Side-chain swaps in a nanobody against a Pedobacter helix-turn-helix protein

The target is a helix-turn-helix domain protein from Pedobacter: MNDSTGKKIKMLRRQKKWAQKDMAGMLDISVPAYSKIECEITDINITRLIQVADVLGVEPCTLLPGHNGDDLLKEENKKLKEKLQYVEKEMMNLQAKLIGMYEAR

The starting nanobody, numbered sequentially along its chain like the target: QVKLEESGGGLVQAGRSLRLSCAASEHTFSNYNMGWFRQAPGKERESVAVILWRRGRTSYADSVKGRFTISRDNAKKTLYLQMNSLKPEDTAVYYCAAWNYGYGLSESWGQGTQVTVSS

In silico complex, binder last:
Amino acid sequence: MNDSTGKKIKMLRRQKKWAQKDMAGMLDISVPAYSKIECEITDINITRLIQVADVLGVEPCTLLPGHNGDDLLKEENKKLKEKLQYVEKEMMNLQAKLIGMYEAR
Amino acid sequence: QVKLEESGGGLVQAGRSLRLSCAASEHTFSNYNMGWFRQAPGKERESVAVILWRRGRTSYADSVKGRFTISRDNAKKTLYLQMNSLKPEDTAVYYCAAWNYGYGLSESWGQGTQVTVSS
Repeated sequence: MNDSTGKKIKMLRRQKKWAQKDMAGMLDISVPAYSKIECEITDINITRLIQVADVLGVEPCTLLPGHNGDDLLKEENKKLKEKLQYVEKEMMNLQAKLIGMYEAR
Repeated sequence: QVKLEESGGGLVQAGRSLRLSCAASEHTFSNYNMGWFRQAPGKERESVAVILWRRGRTSYADSVKGRFTISRDNAKKTLYLQMNSLKPEDTAVYYCAAWNYGYGLSESWGQGTQVTVSS
């Protein structure tokens, strides 16, 4: 299930704790015009999409339906952190085993 | 995280000018969108001026267009707001903000600086 462009825009705005009037002001449009973008009452054109992405500080493609670039990066970061922790644990285990071998003889 | 420190606020007579500065930590200053927001007593915080990292585009609230100018000095890691022809309605606490492009929800705010415009 993919979030729509309007929903993604709303989520990012709310995460920044910005009001719709802040977005409208930064885009140089009326608040009702901005609200229609979030509610998907009007199709957003490419020019407007780029402007919205610039204001929010994201790549325009992340706002398109079906794009999960941020989710993929978050999942890859999680996998890398887990692998790092595993390798670190294995190193500690091998060091402890080596120390034990020397102490036994 | 970017640390932001505002300066330049104060009491000023209507019609006069004031320049706000926002010093940022050095690390990733050029990778952030930056802007000035303000909050007057009893009102909601509003955007005043924004300068976008990508393409360097600026935008202004209608109430300040033609009077205020936002600029950024990447070498000094400093954001500026030149406020000309000040009006009593510009009285507010002014905040500097920064948010990065494309990564998470990193957003930093300064402590705010009071600007008071007397008639």

Every structure and outcome here comes from computation, and none has been measured.

Is the interaction with the target likely to be reinforced by changing the binder's asparagine 100 to aspartate and tyrosine 101 to isoleucine? No, it is likely undermined. Neither the starting design nor this CDR3 mutant can be placed reliably on the target, so there are no contacts to explain the loss. The starting design remains the current lead.

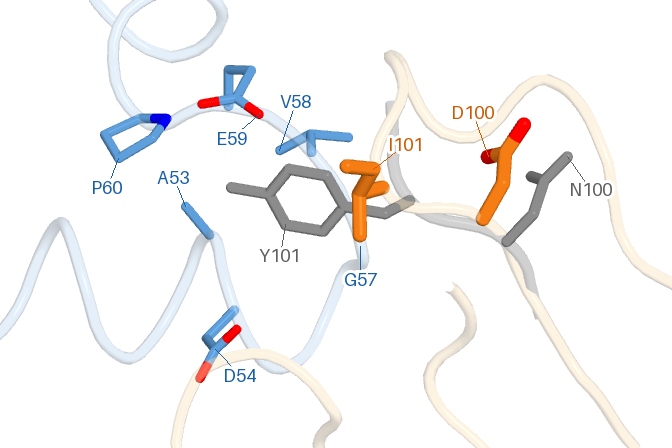
Asparagine 100 to aspartate and tyrosine 101 to isoleucine, with old side chains in gray, new ones in orange, and target residues including Asp54, Gly57 and Glu59 in blue. Each close-up shows one of several predicted models, with close polar atoms joined by dashes; only those that persist from model to model count as bonds in the text.

If asparagine 100 to glycine and tyrosine 101 to glycine were the only differences from the current lead, would binding remain the same? No, it is predicted to increase. A credible pose now appears, with the binder's Gly100 grazing the target's Gly57 and Gly101 making no lasting contact. Glycine is small and flexible, so the pair may help by letting CDR3 bend or move out of the way. Both swaps are carried forward.

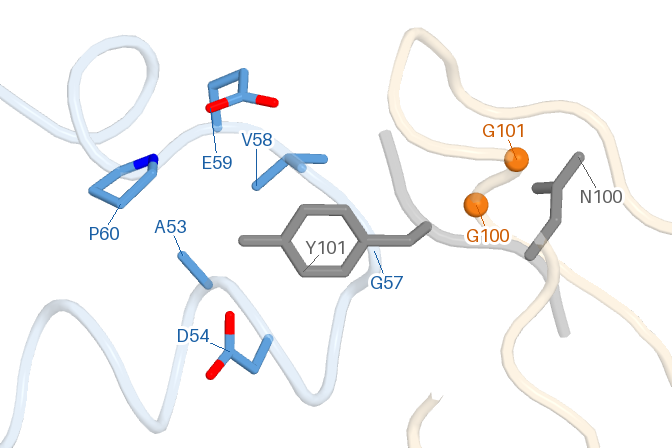
Asparagine 100 to glycine and tyrosine 101 to glycine, shown with the target's Asp54, Gly57 and Glu59.

Do glycine 102 to glutamate and glutamate 107 to glutamine give better affinity than the current lead has? Yes, better predicted affinity. In CDR3, Glu107 only brushed the target's Lys16, whereas Gln107 hydrogen bonds to that residue's backbone and to the target's Trp18. An amide can donate hydrogen bonds as a carboxylate cannot, which may suit this spot. Position 102 gives up a faint touch on the target's Glu59. The pose also shifts, and the binder's Ser59 gains a hydrogen bond to the target's Met26 backbone. The credit cannot be divided, and both swaps are kept.

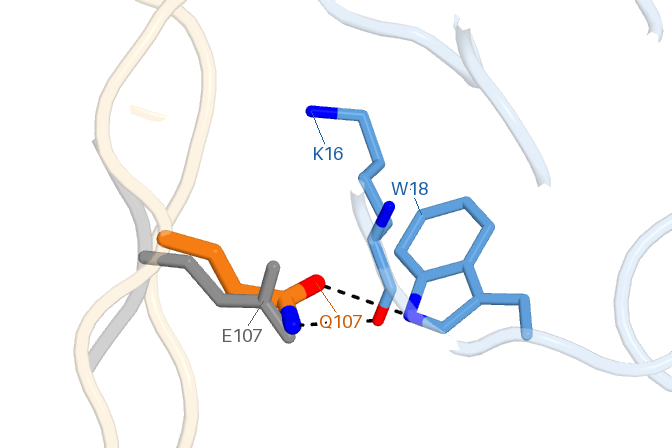
Glutamate 107 to glutamine, shown with the target's Lys16 and Trp18.

Taken together, do glutamate 26 to methionine, valine 50 to alanine, tyrosine 103 to proline and glycine 104 to tyrosine help, hurt or do nothing? They are predicted to help, though the contacts say little about why. Positions 26 in CDR1 and 103 in CDR3 have no steady target contact before or after. Ala50 in CDR2 rests against the target's Met26 as valine did, and Tyr104 skims the target's Gly57 as glycine did. Elsewhere, the binder's Arg57 now lies against the target's Leu27, while Ser59 loses its hydrogen bond. Proline may help by stiffening CDR3, but no swap is tested alone. This mutant becomes the current lead.

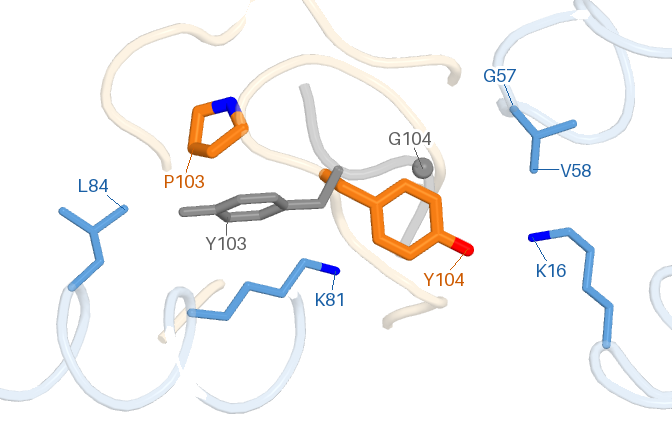
Tyrosine 103 to proline and glycine 104 to tyrosine, with the old binder laid onto the new pose near the target's Lys16, Gly57 and Val58.

Are arginine 57 to phenylalanine and leucine 105 to phenylalanine deleterious to binding? Yes, the pair is predicted to be deleterious. Arg57 in CDR2 hydrogen bonds to the backbone of the target's Met26 and Leu27 and leans on Leu27. A phenyl ring has no hydrogen bond donor, and Phe57 merely grazes Met26. In CDR3, Phe105 settles against the target's Leu12 and Val58, where leucine had no steady contact, but this apparently fails to make up the loss. Neither swap is kept.

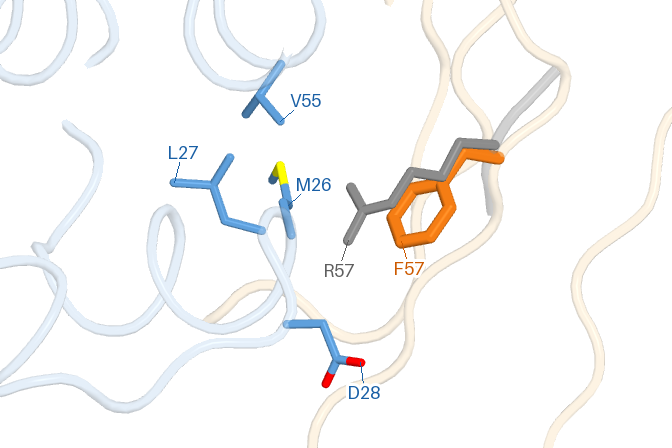
Arginine 57 to phenylalanine, shown with the target's Met26, Leu27 and Asp28.

Are asparagine 33 to aspartate and glutamine 107 to histidine likely to reinforce the interaction? No, they likely undermine it severely, and no reliable pose remains. In the current lead, Asn33 in CDR1 hydrogen bonds to the backbone of the target's Asp54, and Gln107 now rests against the target's Lys16. Aspartate loses the amide donor and would put a negative charge near an acidic residue. That is a plausible cause, although the histidine ring may also fit poorly. The mutant is dropped.

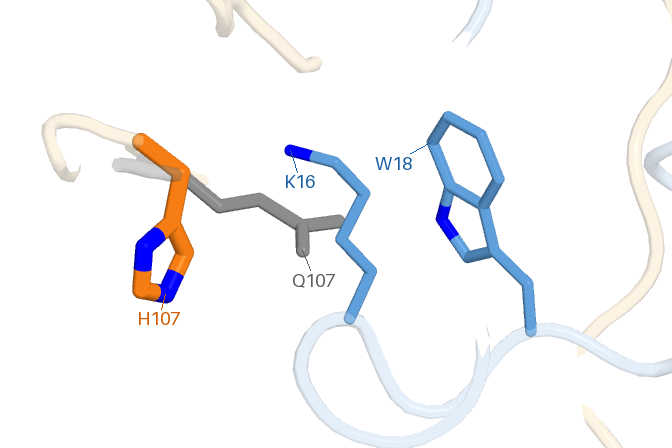
Glutamine 107 to histidine, with the mutant laid onto the earlier design's pose beside the target's Lys16 and Trp18.

Would binding remain the same with asparagine 33 to tyrosine, leucine 52 to valine, glycine 101 to serine and tyrosine 104 to glycine? No, it is predicted to decrease sharply, leaving the binder's placement uncertain. Tyrosine may be too bulky to reproduce Asn33's backbone hydrogen bond, and valine may be too short to reach the target's Asp54 and Val55, which Leu52 covers from CDR2. Gly101 and Tyr104 only skim the target's Gly57 in the current lead, though changing them could reshape CDR3. None of the four can be singled out, and none is kept.

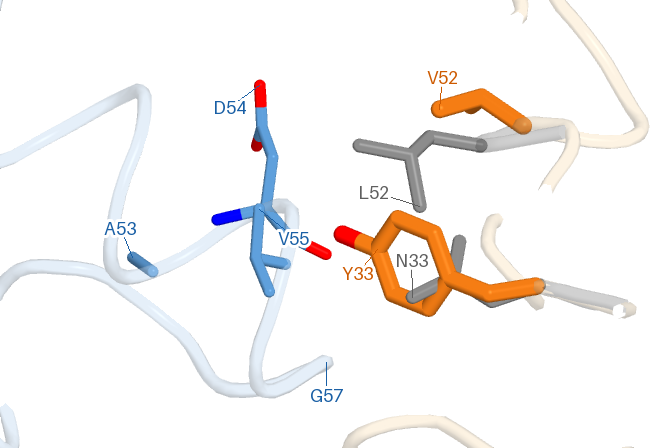
Asparagine 33 to tyrosine and leucine 52 to valine, with the mutant laid onto the earlier design's pose by the target's Asp54 and Val55.

Do arginine 54 to serine, arginine 57 to methionine, serine 59 to leucine and serine 106 to glutamine improve on the current lead's affinity? No, the predicted affinity is much poorer. Arg54 in CDR2 forms a salt bridge with the target's Glu59, while the short, neutral Ser54 just brushes the target's Asp54. Met57 keeps none of arginine's contacts, and Gln106 loses the backbone hydrogen bond that Ser106 made to the target's Lys16. Leu59 still meets the target's Met26, but the pose shifts, parting the binder's Ala50 from Met26 and its framework Glu46 from the target's Lys21. The loss of so many polar links probably explains the fall, and the mutant is set aside.

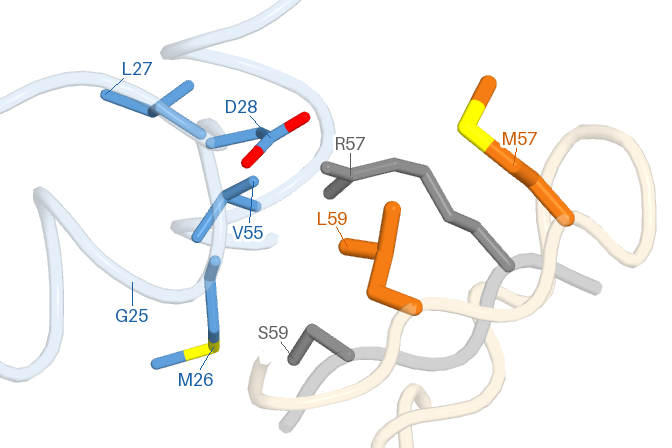
Arginine 57 to methionine and serine 59 to leucine, shown with the target's Gly25, Met26 and Leu27.

What about asparagine 33 to proline, arginine 54 to glycine, arginine 57 to asparagine and leucine 105 to arginine: helpful, harmful or neutral? Very harmful, by prediction, with no dependable pose. Proline cannot supply Asn33's hydrogen bond, glycine cannot pair with the target's Glu59, and asparagine probably lacks Arg57's reach to the target backbone. Leu105 had no steady contact to lose, and the effect of arginine there is unknown. The current lead stands.

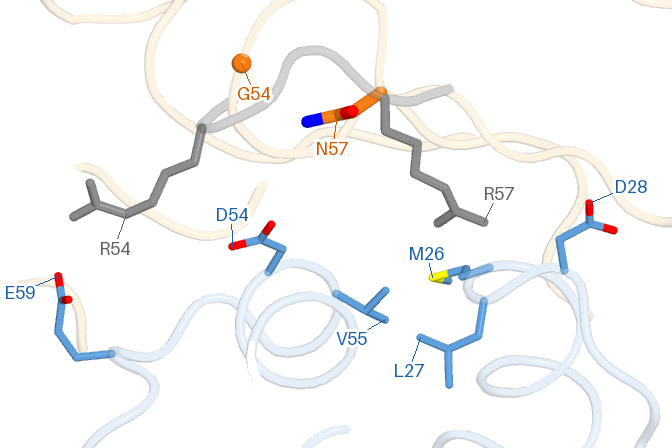
Arginine 57 to asparagine and arginine 54 to glycine, with the mutant laid onto the earlier design's pose near the target's Met26, Leu27 and Glu59.

Are tyrosine 104 to tryptophan and serine 106 to glutamine deleterious? No, they are predicted to be about neutral. Trp104 hydrogen bonds to the backbone of the target's Gly57, which tyrosine only grazed, yet this brings no clear gain. Gln106 keeps the hydrogen bond to the target's Lys16, as is reasonable for a bond made through the binder's backbone. Its loss in the earlier Gln106 mutant therefore probably reflects the shifted pose. The current lead is retained.

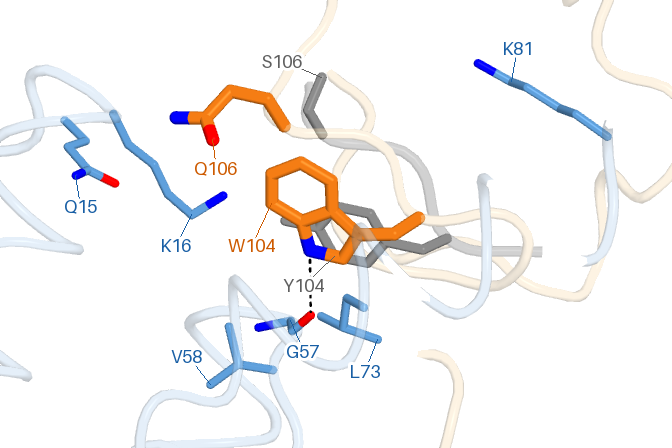
Tyrosine 104 to tryptophan and serine 106 to glutamine, shown with the target's Lys16, Gly57 and Val58.

Is the interaction likely to be reinforced by asparagine 33 to glutamine and arginine 54 to glutamate? No, it is likely much weakened. Gln33 keeps the hydrogen bond to the backbone of the target's Asp54 and adds one to its side chain. However, the binder's Glu54 forfeits the salt bridge to the target's Glu59 and brings a like charge close to Asp54. The pose shifts, the binder's Arg55 loses its salt bridge to Asp54, and Arg57 lets go of the target's Leu27. Repulsion at this acidic patch is the likeliest explanation. Both swaps are discarded.

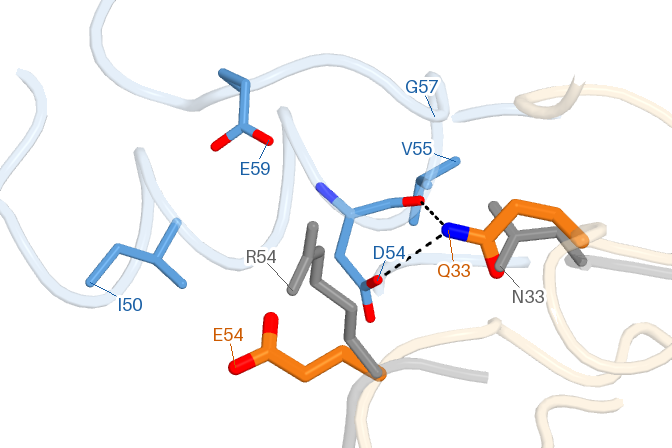
Asparagine 33 to glutamine and arginine 54 to glutamate, shown with the target's Asp54, Val55 and Glu59.

If arginine 54 to leucine, arginine 57 to leucine, serine 59 to leucine and leucine 105 to glutamate were the only differences, would binding hold steady? No, it is expected to fall steeply, and the binder no longer finds a trustworthy pose. Leucines cannot replace Arg54's salt bridge or Arg57's hydrogen bonds to the target backbone, which suggests that CDR2 needs polar groups here. Extra bulk at 59, beside the target's Met26, or new charge at the previously uninvolved 105 may contribute. Nothing is carried forward.

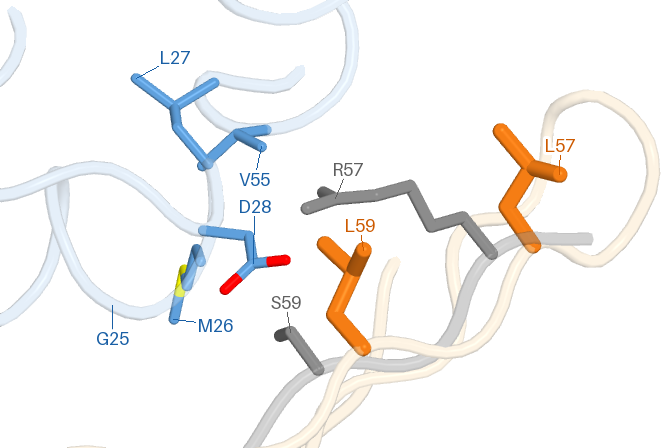
Arginine 57 to leucine and serine 59 to leucine, shown with the target's Met26, Leu27 and Asp28.

Do arginine 55 to asparagine, serine 59 to methionine, tyrosine 104 to glutamate and leucine 105 to glutamate give better affinity than the current lead has? No, poorer predicted affinity. Asn55 in CDR2 only brushes the target's Asp54, where arginine formed a salt bridge. The binder's Arg54 takes up that pairing, perhaps cushioning the loss. Met59 still lies against the target's Met26, but the binder's Ala50 loses that contact and Arg57 loses its hydrogen bonds to the target backbone. Glu104 and Glu105 make only glancing contact with the target's Lys78 and Lys16, respectively. The mutant is not kept.

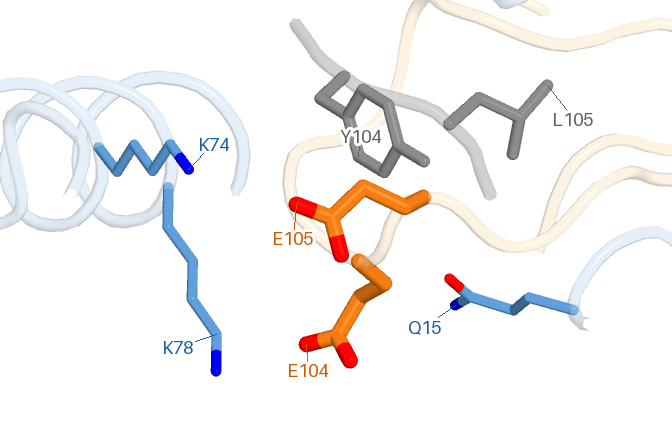
Tyrosine 104 to glutamate and leucine 105 to glutamate, with the old binder laid onto the new pose near the target's Gln15, Lys74 and Lys78.

Do leucine 52 to tyrosine and tryptophan 99 to tyrosine help, hurt or make no difference? They are predicted to hurt greatly, and the pose becomes unreliable. Trp99 in CDR3 nestles against the target's Trp18 and Met26 and hydrogen bonds to its Val55 backbone. Tyrosine has a smaller ring system and a differently placed donor, so it may not manage both jobs. At 52, it may be too large for leucine's place against the target's Asp54 and Val55. Either swap could be responsible, and both are dropped.

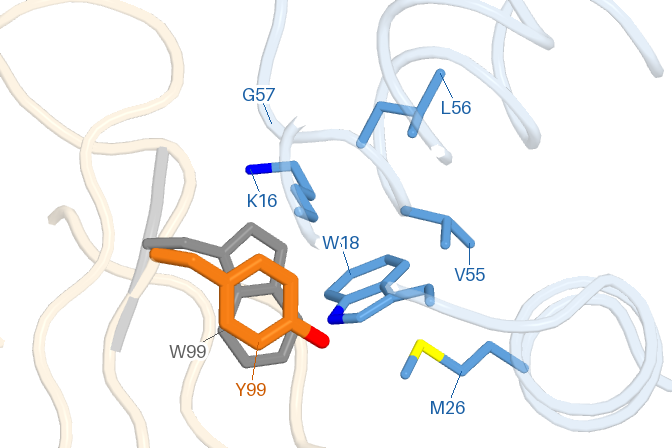
Tryptophan 99 to tyrosine, with the mutant laid onto the earlier design's pose among the target's Trp18, Met26 and Val55.

Are serine 59 to leucine and tyrosine 104 to phenylalanine deleterious? Yes, strongly so in the prediction. Phe104 lightly touches the target's Gly57 and Val58, little different from tyrosine. Leu59 rests on the target's Met26 as serine did, but the binder's Ala50 contact and Arg57 hydrogen bond with Met26 disappear, along with the salt bridge from Glu46 to the target's Lys21. Similar losses accompanied leucine and methionine at 59 earlier, so a larger side chain may prop the surfaces apart, although it is never tested alone. The current lead is unchanged.

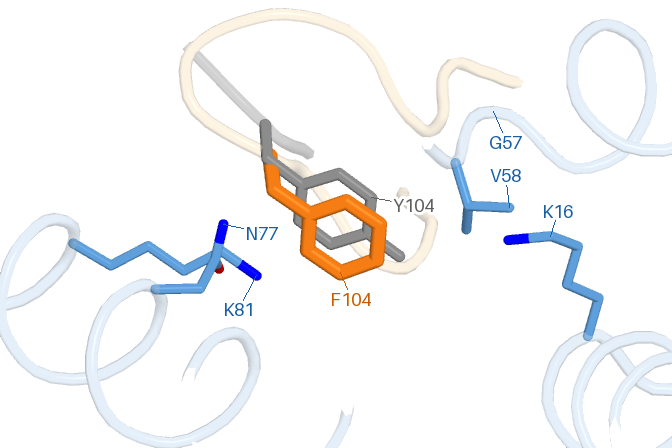
Tyrosine 104 to phenylalanine, shown with the target's Lys16, Gly57 and Val58.

Are leucine 52 to tyrosine and serine 59 to isoleucine likely to reinforce the interaction? No, they likely undermine it badly, with no convincing pose left. Both enlarge CDR2 residues that already sit against the target, Leu52 at Asp54 and Val55, and Ser59 at Met26. Crowding is a reasonable inference, and neither swap is kept.

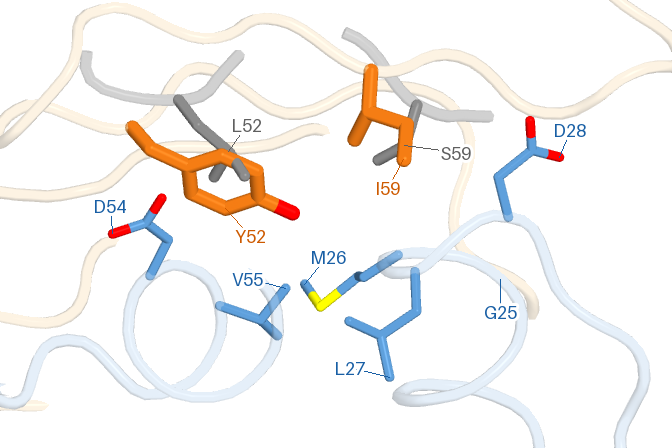
Serine 59 to isoleucine and leucine 52 to tyrosine, shown with the target's Met26, Asp54 and Val55.

The best design overall is the fourth mutant, which carries Met26, Ala50, Gly100, Gly101, Glu102, Pro103, Tyr104 and Gln107. It has a confidently modelled interface and is predicted to bind far better than the start.

Its sequence is: QVKLEESGGGLVQAGRSLRLSCAASMHTFSNYNMGWFRQAPGKERESVAAILWRRGRTSYADSVKGRFTISRDNAKKTLYLQMNSLKPEDTAVYYCAAWGGEPYLSQSWGQGTQVTVSS

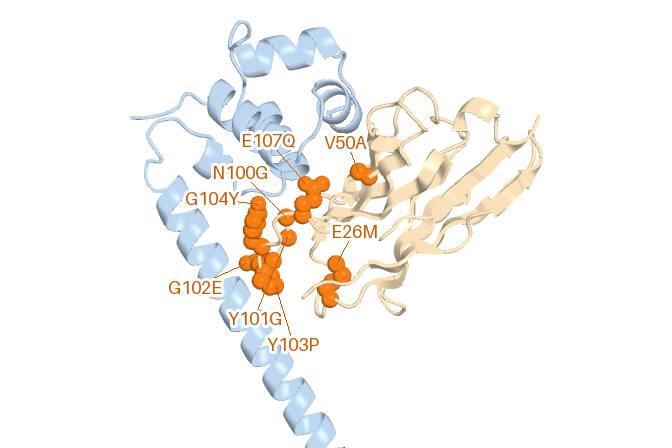
The whole final complex, with the target in pale blue, the binder in pale orange and the side chains that differ from the start as orange spheres.

What does this target want from a binder? The predictions favor nonpolar cover for its Trp18 and Met26, supplied by the binder's Trp99 and framework Phe37, with small residues at 50 and 59 beside Met26 and leucine at 52 against Val55. They favor positive charge facing the target's Asp54 and Glu59, from Arg55 and Arg54, and hydrogen bond donors for its backbone, from Asn33, Arg57 and Trp99. The binder's framework adds Glu46 against the target's Lys21, Ser47 against Asp22 and Lys65 against Asp28, while the backbone of binder residue 106 and the side chain of Gln107 hold the target's Lys16.

In CDR3, the predictions favor glycines at 100 and 101 and tolerate tryptophan at 104 together with glutamine at 106. They disfavor mutants that put acidic side chains near the target's Asp54, remove the CDR2 arginines, replace Trp99, resize Leu52 or enlarge Ser59. Because every mutant combines swaps, these preferences for individual positions remain inferences.